# Side-chain swaps in a minibinder against a Coemansia COQ10 START domain protein

A strand-borne glutamate stood out among the mostly hydrophobic residues of the binding site on this target, the coenzyme Q-binding protein COQ10 START domain-containing protein from Coemansia. All structures and binding effects described here were predicted by computation rather than measured.

Target sequence: MRDSRSSQRFQESQVFPYTREQIFDLVADIDRYREYVPLCTESVVLHNTWRTEMVSTHEPAKQAAAAERRSVQAQLAVGYPPFHERYTSDVVLERPWRITATADQSDGMFTYMRTVWDFAHAPEGAYKPPLGPTVQKGGDRAAGHTLVCFSIEYEFSNALHAHAASLVFNKMARSNMAAYLARSHVLYGA

Starting binder sequence: NSMWGNPPPMQVQLILLIRMVGELAKSRTDEELEEIVDKSLTKLQNGDDPYEVFEEVYELIKAS

Computed backbone of the complex, before any changes:
Amino acid sequence: MRDSRSSQRFQESQVFPYTREQIFDLVADIDRYREYVPLCTESVVLHNTWRTEMVSTHEPAKQAAAAERRSVQAQLAVGYPPFHERYTSDVVLERPWRITATADQSDGMFTYMRTVWDFAHAPEGAYKPPLGPTVQKGGDRAAGHTLVCFSIEYEFSNALHAHAASLVFNKMARSNMAAYLARSHVLYGA
Amino acid sequence: NSMWGNPPPMQVQLILLIRMVGELAKSRTDEELEEIVDKSLTKLQNGDDPYEVFEEVYELIKAS
Repeated sequence: MRDSRSSQRFQESQVFPYTREQIFDLVADIDRYREYVPLCTESVVLHNTWRTEMVSTHEPAKQAAAAERRSVQAQLAVGYPPFHERYTSDVVLERPWRITATADQSDGMFTYMRTVWDFAHAPEGAYKPPLGPTVQKGGDRAAGHTLVCFSIEYEFSNALHAHAASLVFNKMARSNMAAYLARSHVLYGA
Repeated sequence: NSMWGNPPPMQVQLILLIRMVGELAKSRTDEELEEIVDKSLTKLQNGDDPYEVFEEVYELIKAS
């Protein structure tokens, strides 16, 4: 049971001009985060921890391909010296529609973190290019559109950090996914 | 690369921002913290170099 007073949540969604499989594979490639995520100092998939499960849930509308679930541990860190935060996540992968990452630890700034990525089909024409910095050209081949929904929840070890988190989340804009959009353009555009 | 307008904080970068704002909260009013957070997030959204944005926050921590 978690104390909800220390919990902070954020959600956003954005349409990407690529397939669910393409965006899923981009987000799942944690080993490469250090290449394009600023201030990320460690991004290592612990490949000896891979597990594969067959999910017995049967929903005809979702097709039989939804029956496989994989999990793996990953170590992630961010830093601007002397400030560093490092954690290990249990990552559950349900290709191509969901990635869930959970970190549960006894010390550190946060004691619990959970992120959920959902990838759903979006109607053709739903994508509107974001206003912002110029991205690398090469996005003229559309293979499909995906509605990407992201949520993150933290529990913090003390009220000071929970308060800081509330201030940050209150001011966040809907451009949190810009790095993933830019990366998807590099990988799947031109 | 600042030319690409480094993205707003991703899930891992949020952790770092929260950690550093928490340090500022030891000595700053909520009004000051809101201004710092708003400025920092706006710069990240406008594509400023995240390393420069976090350096600015660190300088404020050192001045505290």

The 64-residue binder had three helices. Helix 1 made most of the contacts, including those with that glutamate, target Glu85. Helix 2 ran along the target helix bearing Leu167 and Lys171, while helix 3 covered target Leu39, Tyr80 and Phe83.

## Arg19 to Val

In helix 1, binder Arg19 formed a salt bridge with target Glu85 and lay against Phe83 and Met109. The swap to Val was predicted to diminish binding. Val kept all three neighbors but could not pair with the carboxylate, which probably explained the loss.

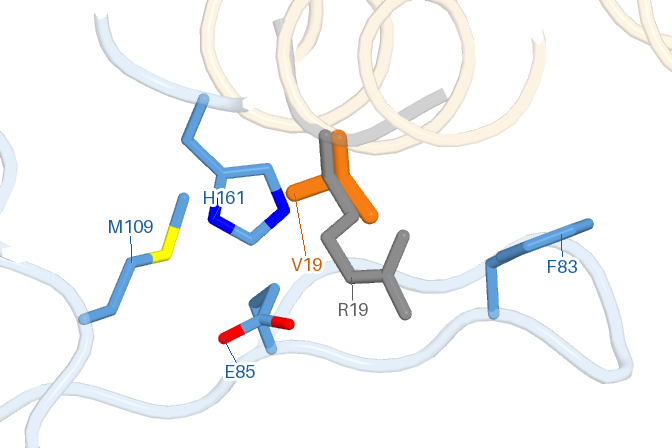
Binder Arg19 (gray) to Val (orange), with target Phe83, Glu85 and Met109 in blue. Throughout, dashed lines are the polar contacts of just the one model drawn; the text goes by what most predictions agree on, which may be fewer bonds.

## Phe54 to Leu

Binder Phe54, in helix 3, rested against target Leu39 and Tyr80. The Leu variant scored level with the starting design, which remained the running best. Leu reached both partners, suggesting that an aromatic ring was dispensable here.

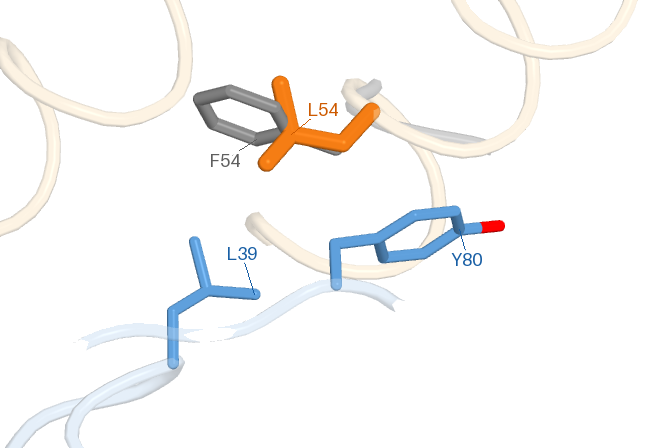
Phe54 to Leu, beside target Leu39 and Tyr80.

## Leu16 to Phe

Leu16 of binder helix 1 sat among target Leu39, Val78, Gly79 and Phe83. Replacing it with Phe was computed to be strongly unfavorable. The ring met the same residues, but binder Tyr51 lost its contact with target Pro38 and its hydrogen bond to the Leu39 backbone. The extra bulk likely pushed the neighboring surfaces apart.

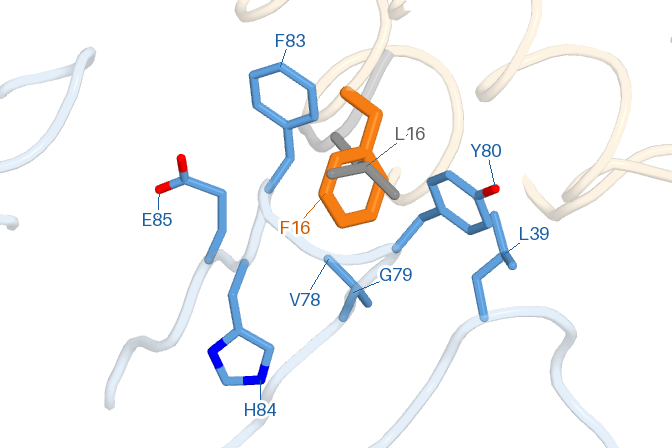
Leu16 to Phe, among target Leu39, Val78, Gly79 and Phe83.

## Ile15 to Leu

Binder Ile15, in helix 1, occupied a pocket lined by target Val78, Glu85, Tyr87, Met109, Phe110 and Tyr154. Leu was predicted to boost binding, and this variant became the running best. It kept those partners except Val78, while binder Ile18 gained target Ala164. Moving the side-chain branch away from the backbone may have suited both helix and pocket.

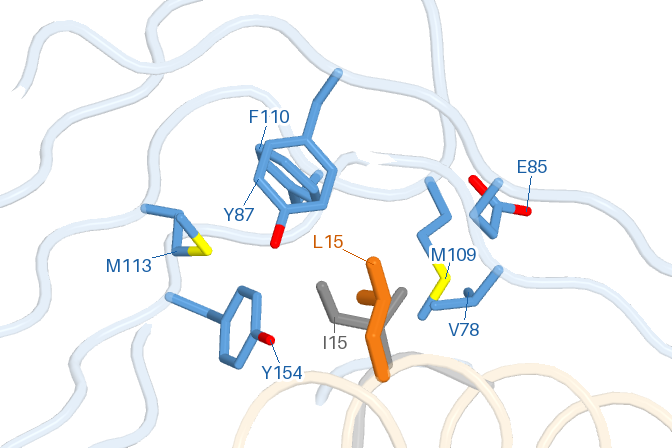
Ile15 to Leu, with target Tyr87, Met109, Phe110 and Tyr154.

## Asp38 to Glu

On helix 2, binder Asp38 only grazed target Lys171. Lengthening it to Glu was computed to be neutral and was not carried forward. Glu formed a salt bridge with the lysine, but water may have competed too well for the pairing to matter.

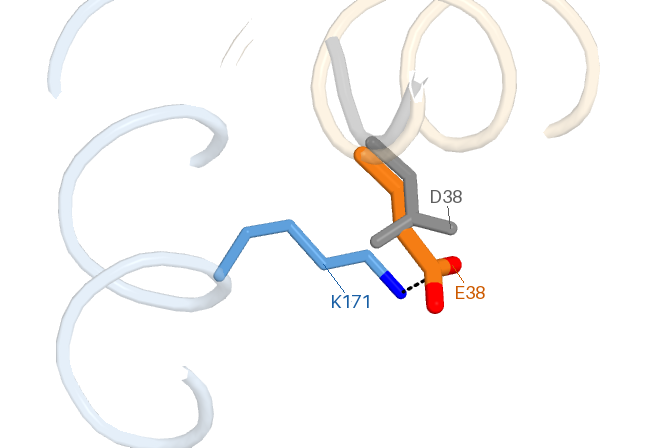
Asp38 to Glu, next to target Lys171.

## Leu14 to Ile

Binder Leu14, in helix 1, touched target Met172. The Ile variant scored about even with the running best, so Leu stayed. Ile added target Phe169 while contacts elsewhere slipped, perhaps cancelling any gain.

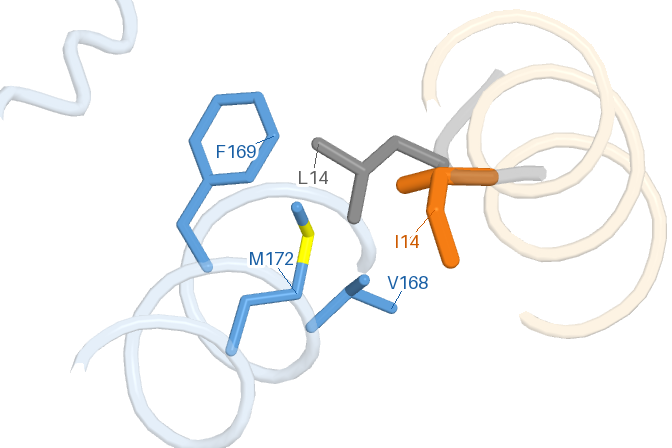
Leu14 to Ile, near target Phe169 and Met172.

## Gln45 to Asn

Gln45 of binder helix 2 lay against target Ala173. Shortening it to Asn left predicted binding essentially unchanged, and Gln was retained. Asn hydrogen-bonded to target Ser175 instead, apparently an even trade.

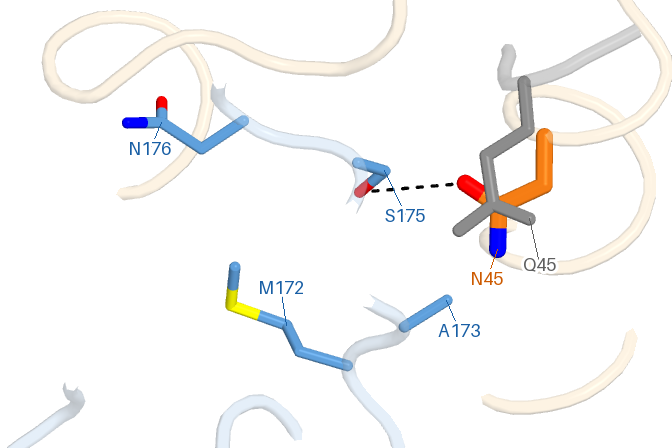
Gln45 to Asn, with target Ala173 and Ser175.

## Tyr51 to Leu

In helix 3, binder Tyr51 covered target Pro38 and Leu39 and hydrogen-bonded to the latter's backbone. The Leu variant was equivalent by the score and was set aside. Only the nonpolar contact with Leu39 survived, so the hydrogen bond seemed to contribute little by itself.

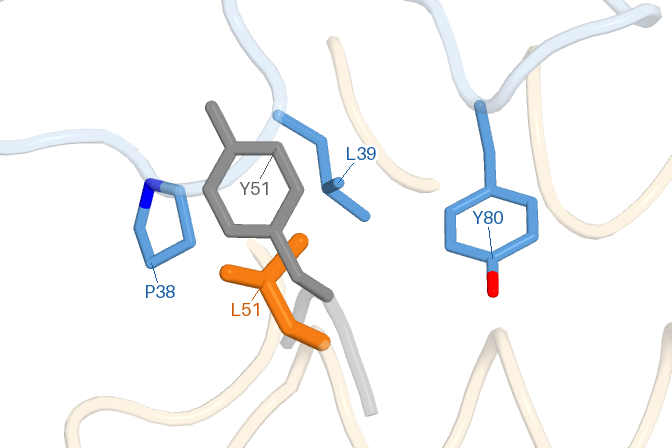
Tyr51 to Leu, beside target Pro38 and Leu39.

## Pro7 to Tyr

Pro7, in the binder's N-terminal loop, touched target Ala179. With Tyr there, the design was expected to bind about as well, and Pro stayed. The ring found no consistent partner, suggesting that this position offered little grip in that pose.

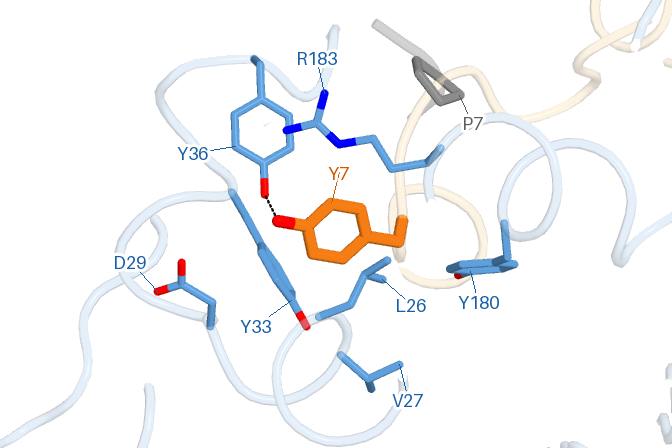
Pro7 to Tyr, with the old binder laid onto the new pose, near target Leu26, Tyr33 and Tyr180.

## Asp30 to Glu

Binder Asp30, in helix 2, hydrogen-bonded to target His163. The swap to Glu made no appreciable computed difference and was dropped. The bond persisted, so either length of acid apparently served.

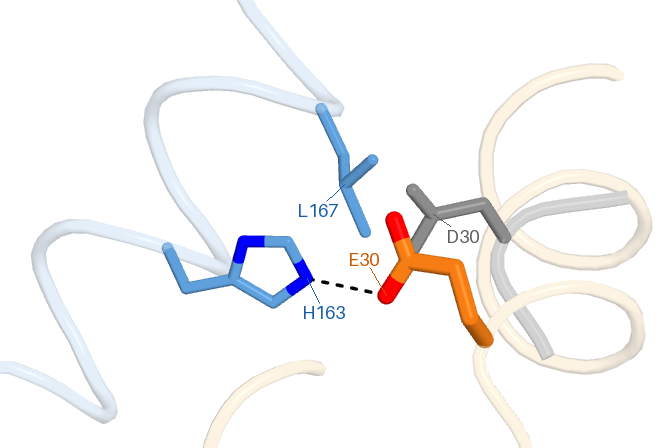
Asp30 to Glu, with target His163 and Leu167.

## Gln11 to Arg

Early in helix 1, binder Gln11 made a hydrogen bond to target Tyr180. Arg scored on a par with the running best and was not adopted. It leaned on target Phe150 instead, its long side chain possibly compensating for the missing bond.

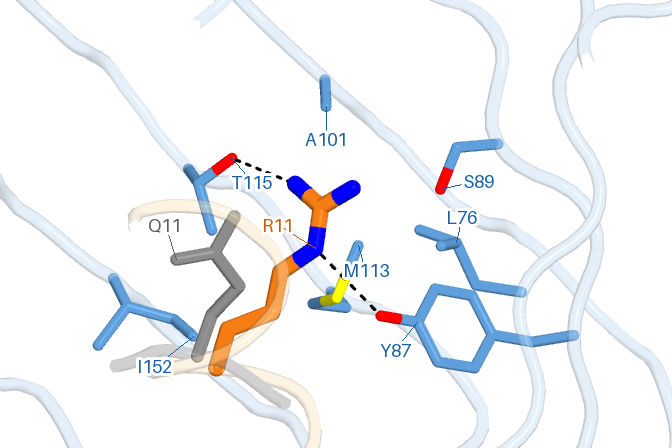
Gln11 to Arg, among target Tyr87, Met113, Thr115 and Ile152.

## Met20 to Ser

Binder Met20 reached from helix 1 to the rings of target Tyr80 and Phe83. The Ser variant was expected to be a weaker binder. Ser merely brushed Phe83, and binder Tyr58 lost that ring too. A small polar group probably left this aromatic patch poorly covered.

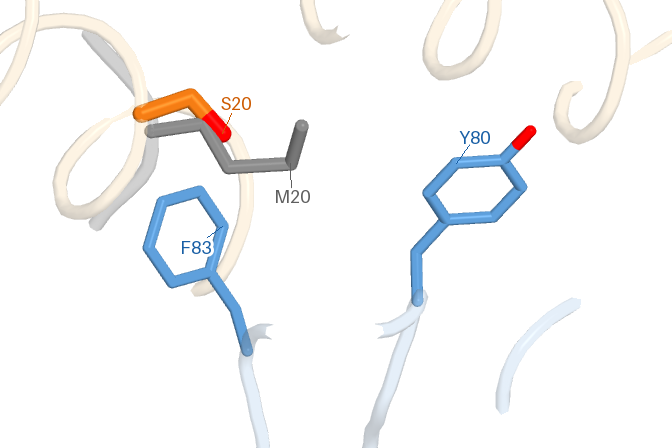
Met20 to Ser, beside target Tyr80 and Phe83.

## Leu17 to Thr

Leu17 of binder helix 1 contacted target Val168. Thr was comparable by the score, so Leu remained. The smaller residue still reached Val168, which may have been all this position required.

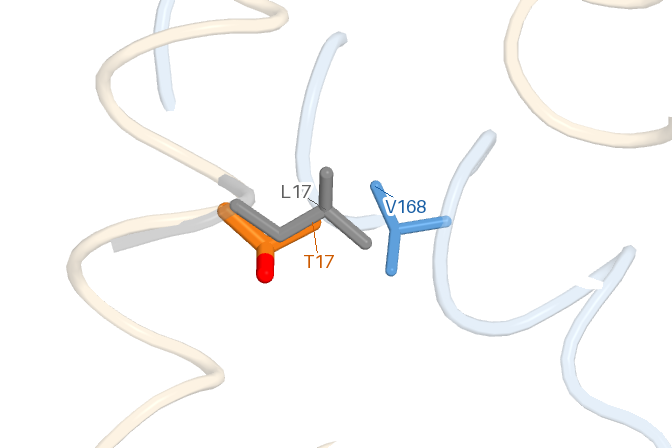
Leu17 to Thr, next to target Val168.

## Ala25 to Val

Late in helix 1, binder Ala25 met target Leu160. The swap to Val was computed to be neutral and was not kept. Val also reached target His163, but extra contact at the rim of the site seemed to count for little.

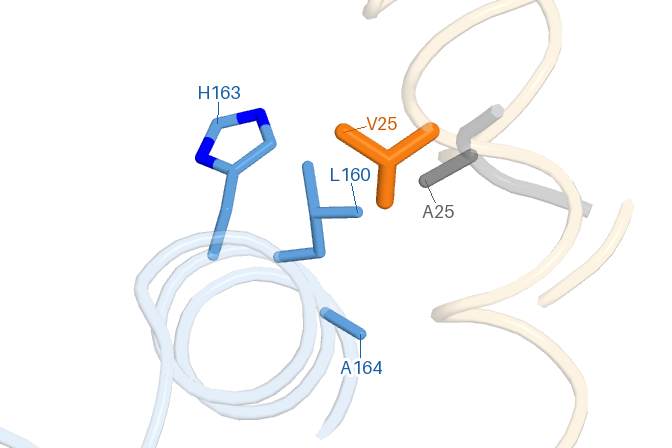
Ala25 to Val, near target Leu160, His163 and Ala164.

## Met10 to Phe

Binder Met10, in helix 1, lay along target Met172 and Asn176. The Phe variant scored much like the running best and did not replace it. The ring sat instead against target Tyr33, Val37 and Tyr180, presumably exchanging one patch for another of similar worth.

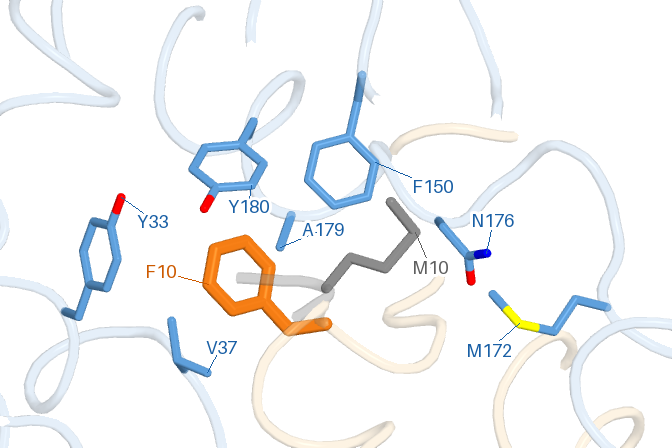
Met10 to Phe, with target Tyr33, Val37, Met172 and Tyr180.

## Pro9 to Tyr

Near the start of helix 1, binder Pro9 touched target Tyr33, Val37 and Tyr180. The Tyr variant was superior by the score and became the running best, with Leu15 retained. Tyr lay across target Tyr36, Val37 and Pro38 and hydrogen-bonded to the Tyr36 backbone. The binder's tail also gained contacts, Asn1 bonding to the backbone of target Val15 and Met3 meeting target Phe16 and Val148. The benefit could have come from the ring, the tail or both.

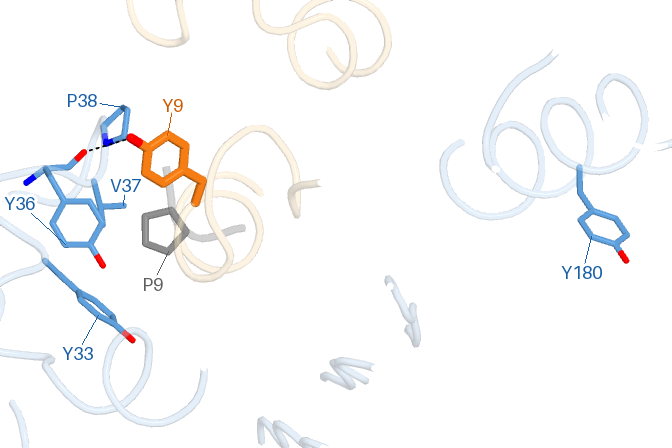
Pro9 to Tyr, alongside target Tyr36, Val37 and Pro38.

## Gln13 to Asp

Binder Gln13, in helix 1, skimmed target Pro38 and Leu39. The swap to Asp was computed to be unfavorable. Asp made only glancing contact with target Val37 through Cys40 and with Val78, the binder shifted, and the new tail contacts disappeared. A short, charged side chain was probably ill suited to this largely nonpolar loop.

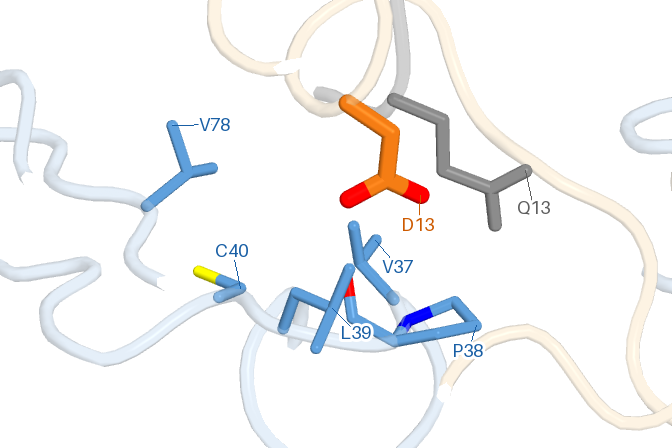
Gln13 to Asp, near target Pro38, Leu39, Cys40 and Val78.

## Leu41 to Phe

From helix 2, binder Leu41 nestled against target Val168, Lys171 and Met172. The Phe variant scored below the running best. Phe lost Val168, and the same tail contacts vanished, although binder Asp38 gained a salt bridge with target Arg174. The ring may have been too bulky to seat between the helices.

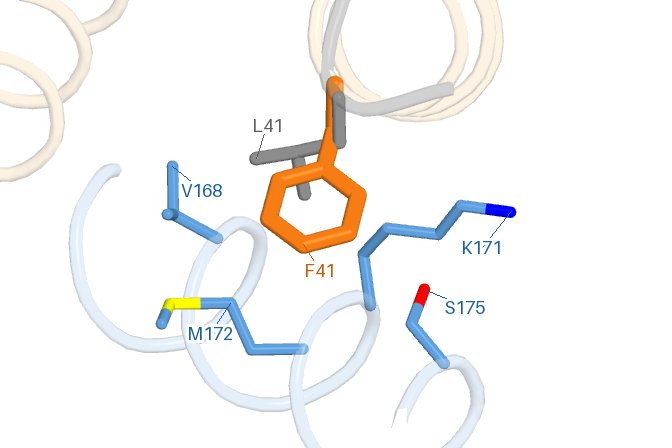
Leu41 to Phe, with target Val168, Lys171 and Met172.

## The resulting design and the target's preferences

The overall best design carried Ile15 to Leu and Pro9 to Tyr. It scored far above the start, and its interface was predicted with confidence.

Final binder sequence: NSMWGNPPYMQVQLLLLIRMVGELAKSRTDEELEEIVDKSLTKLQNGDDPYEVFEEVYELIKAS

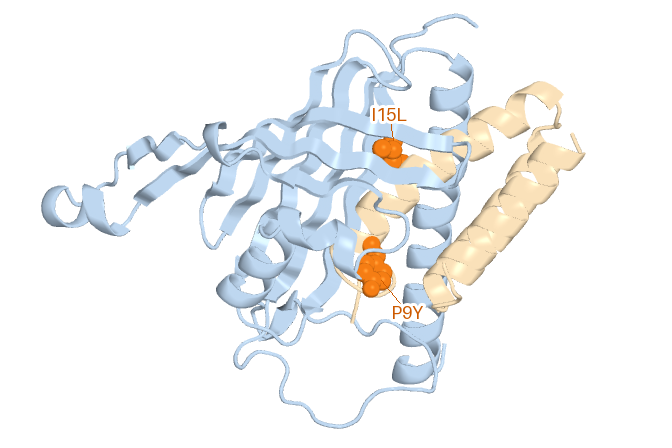
The final complex, with the target pale blue, the binder pale orange, and binder Tyr9 and Leu15 as orange spheres.

The predictions favored an interface carried by binder helix 1. They preferred Leu at position 15, in the pocket around target Tyr87 and Phe110, and Tyr at position 9, where it offered both a ring and a hydrogen bond to the stretch from target Tyr36 to Pro38. They also favored keeping Leu16 against target Leu39 and Val78, a positively charged Arg19 opposite target Glu85, and a long nonpolar Met20 over target Tyr80 and Phe83. On helix 2, Leu41 suited the surface around target Val168, while helix 3 accepted Leu in place of either Tyr51 or Phe54.

Added contacts at the edges brought no predicted gain. The swaps to avoid, by these predictions, were enlarging binder Leu16 or Leu41 to Phe, trading Arg19 for a short hydrophobe, shrinking Met20 to a small polar residue, and placing Asp at position 13.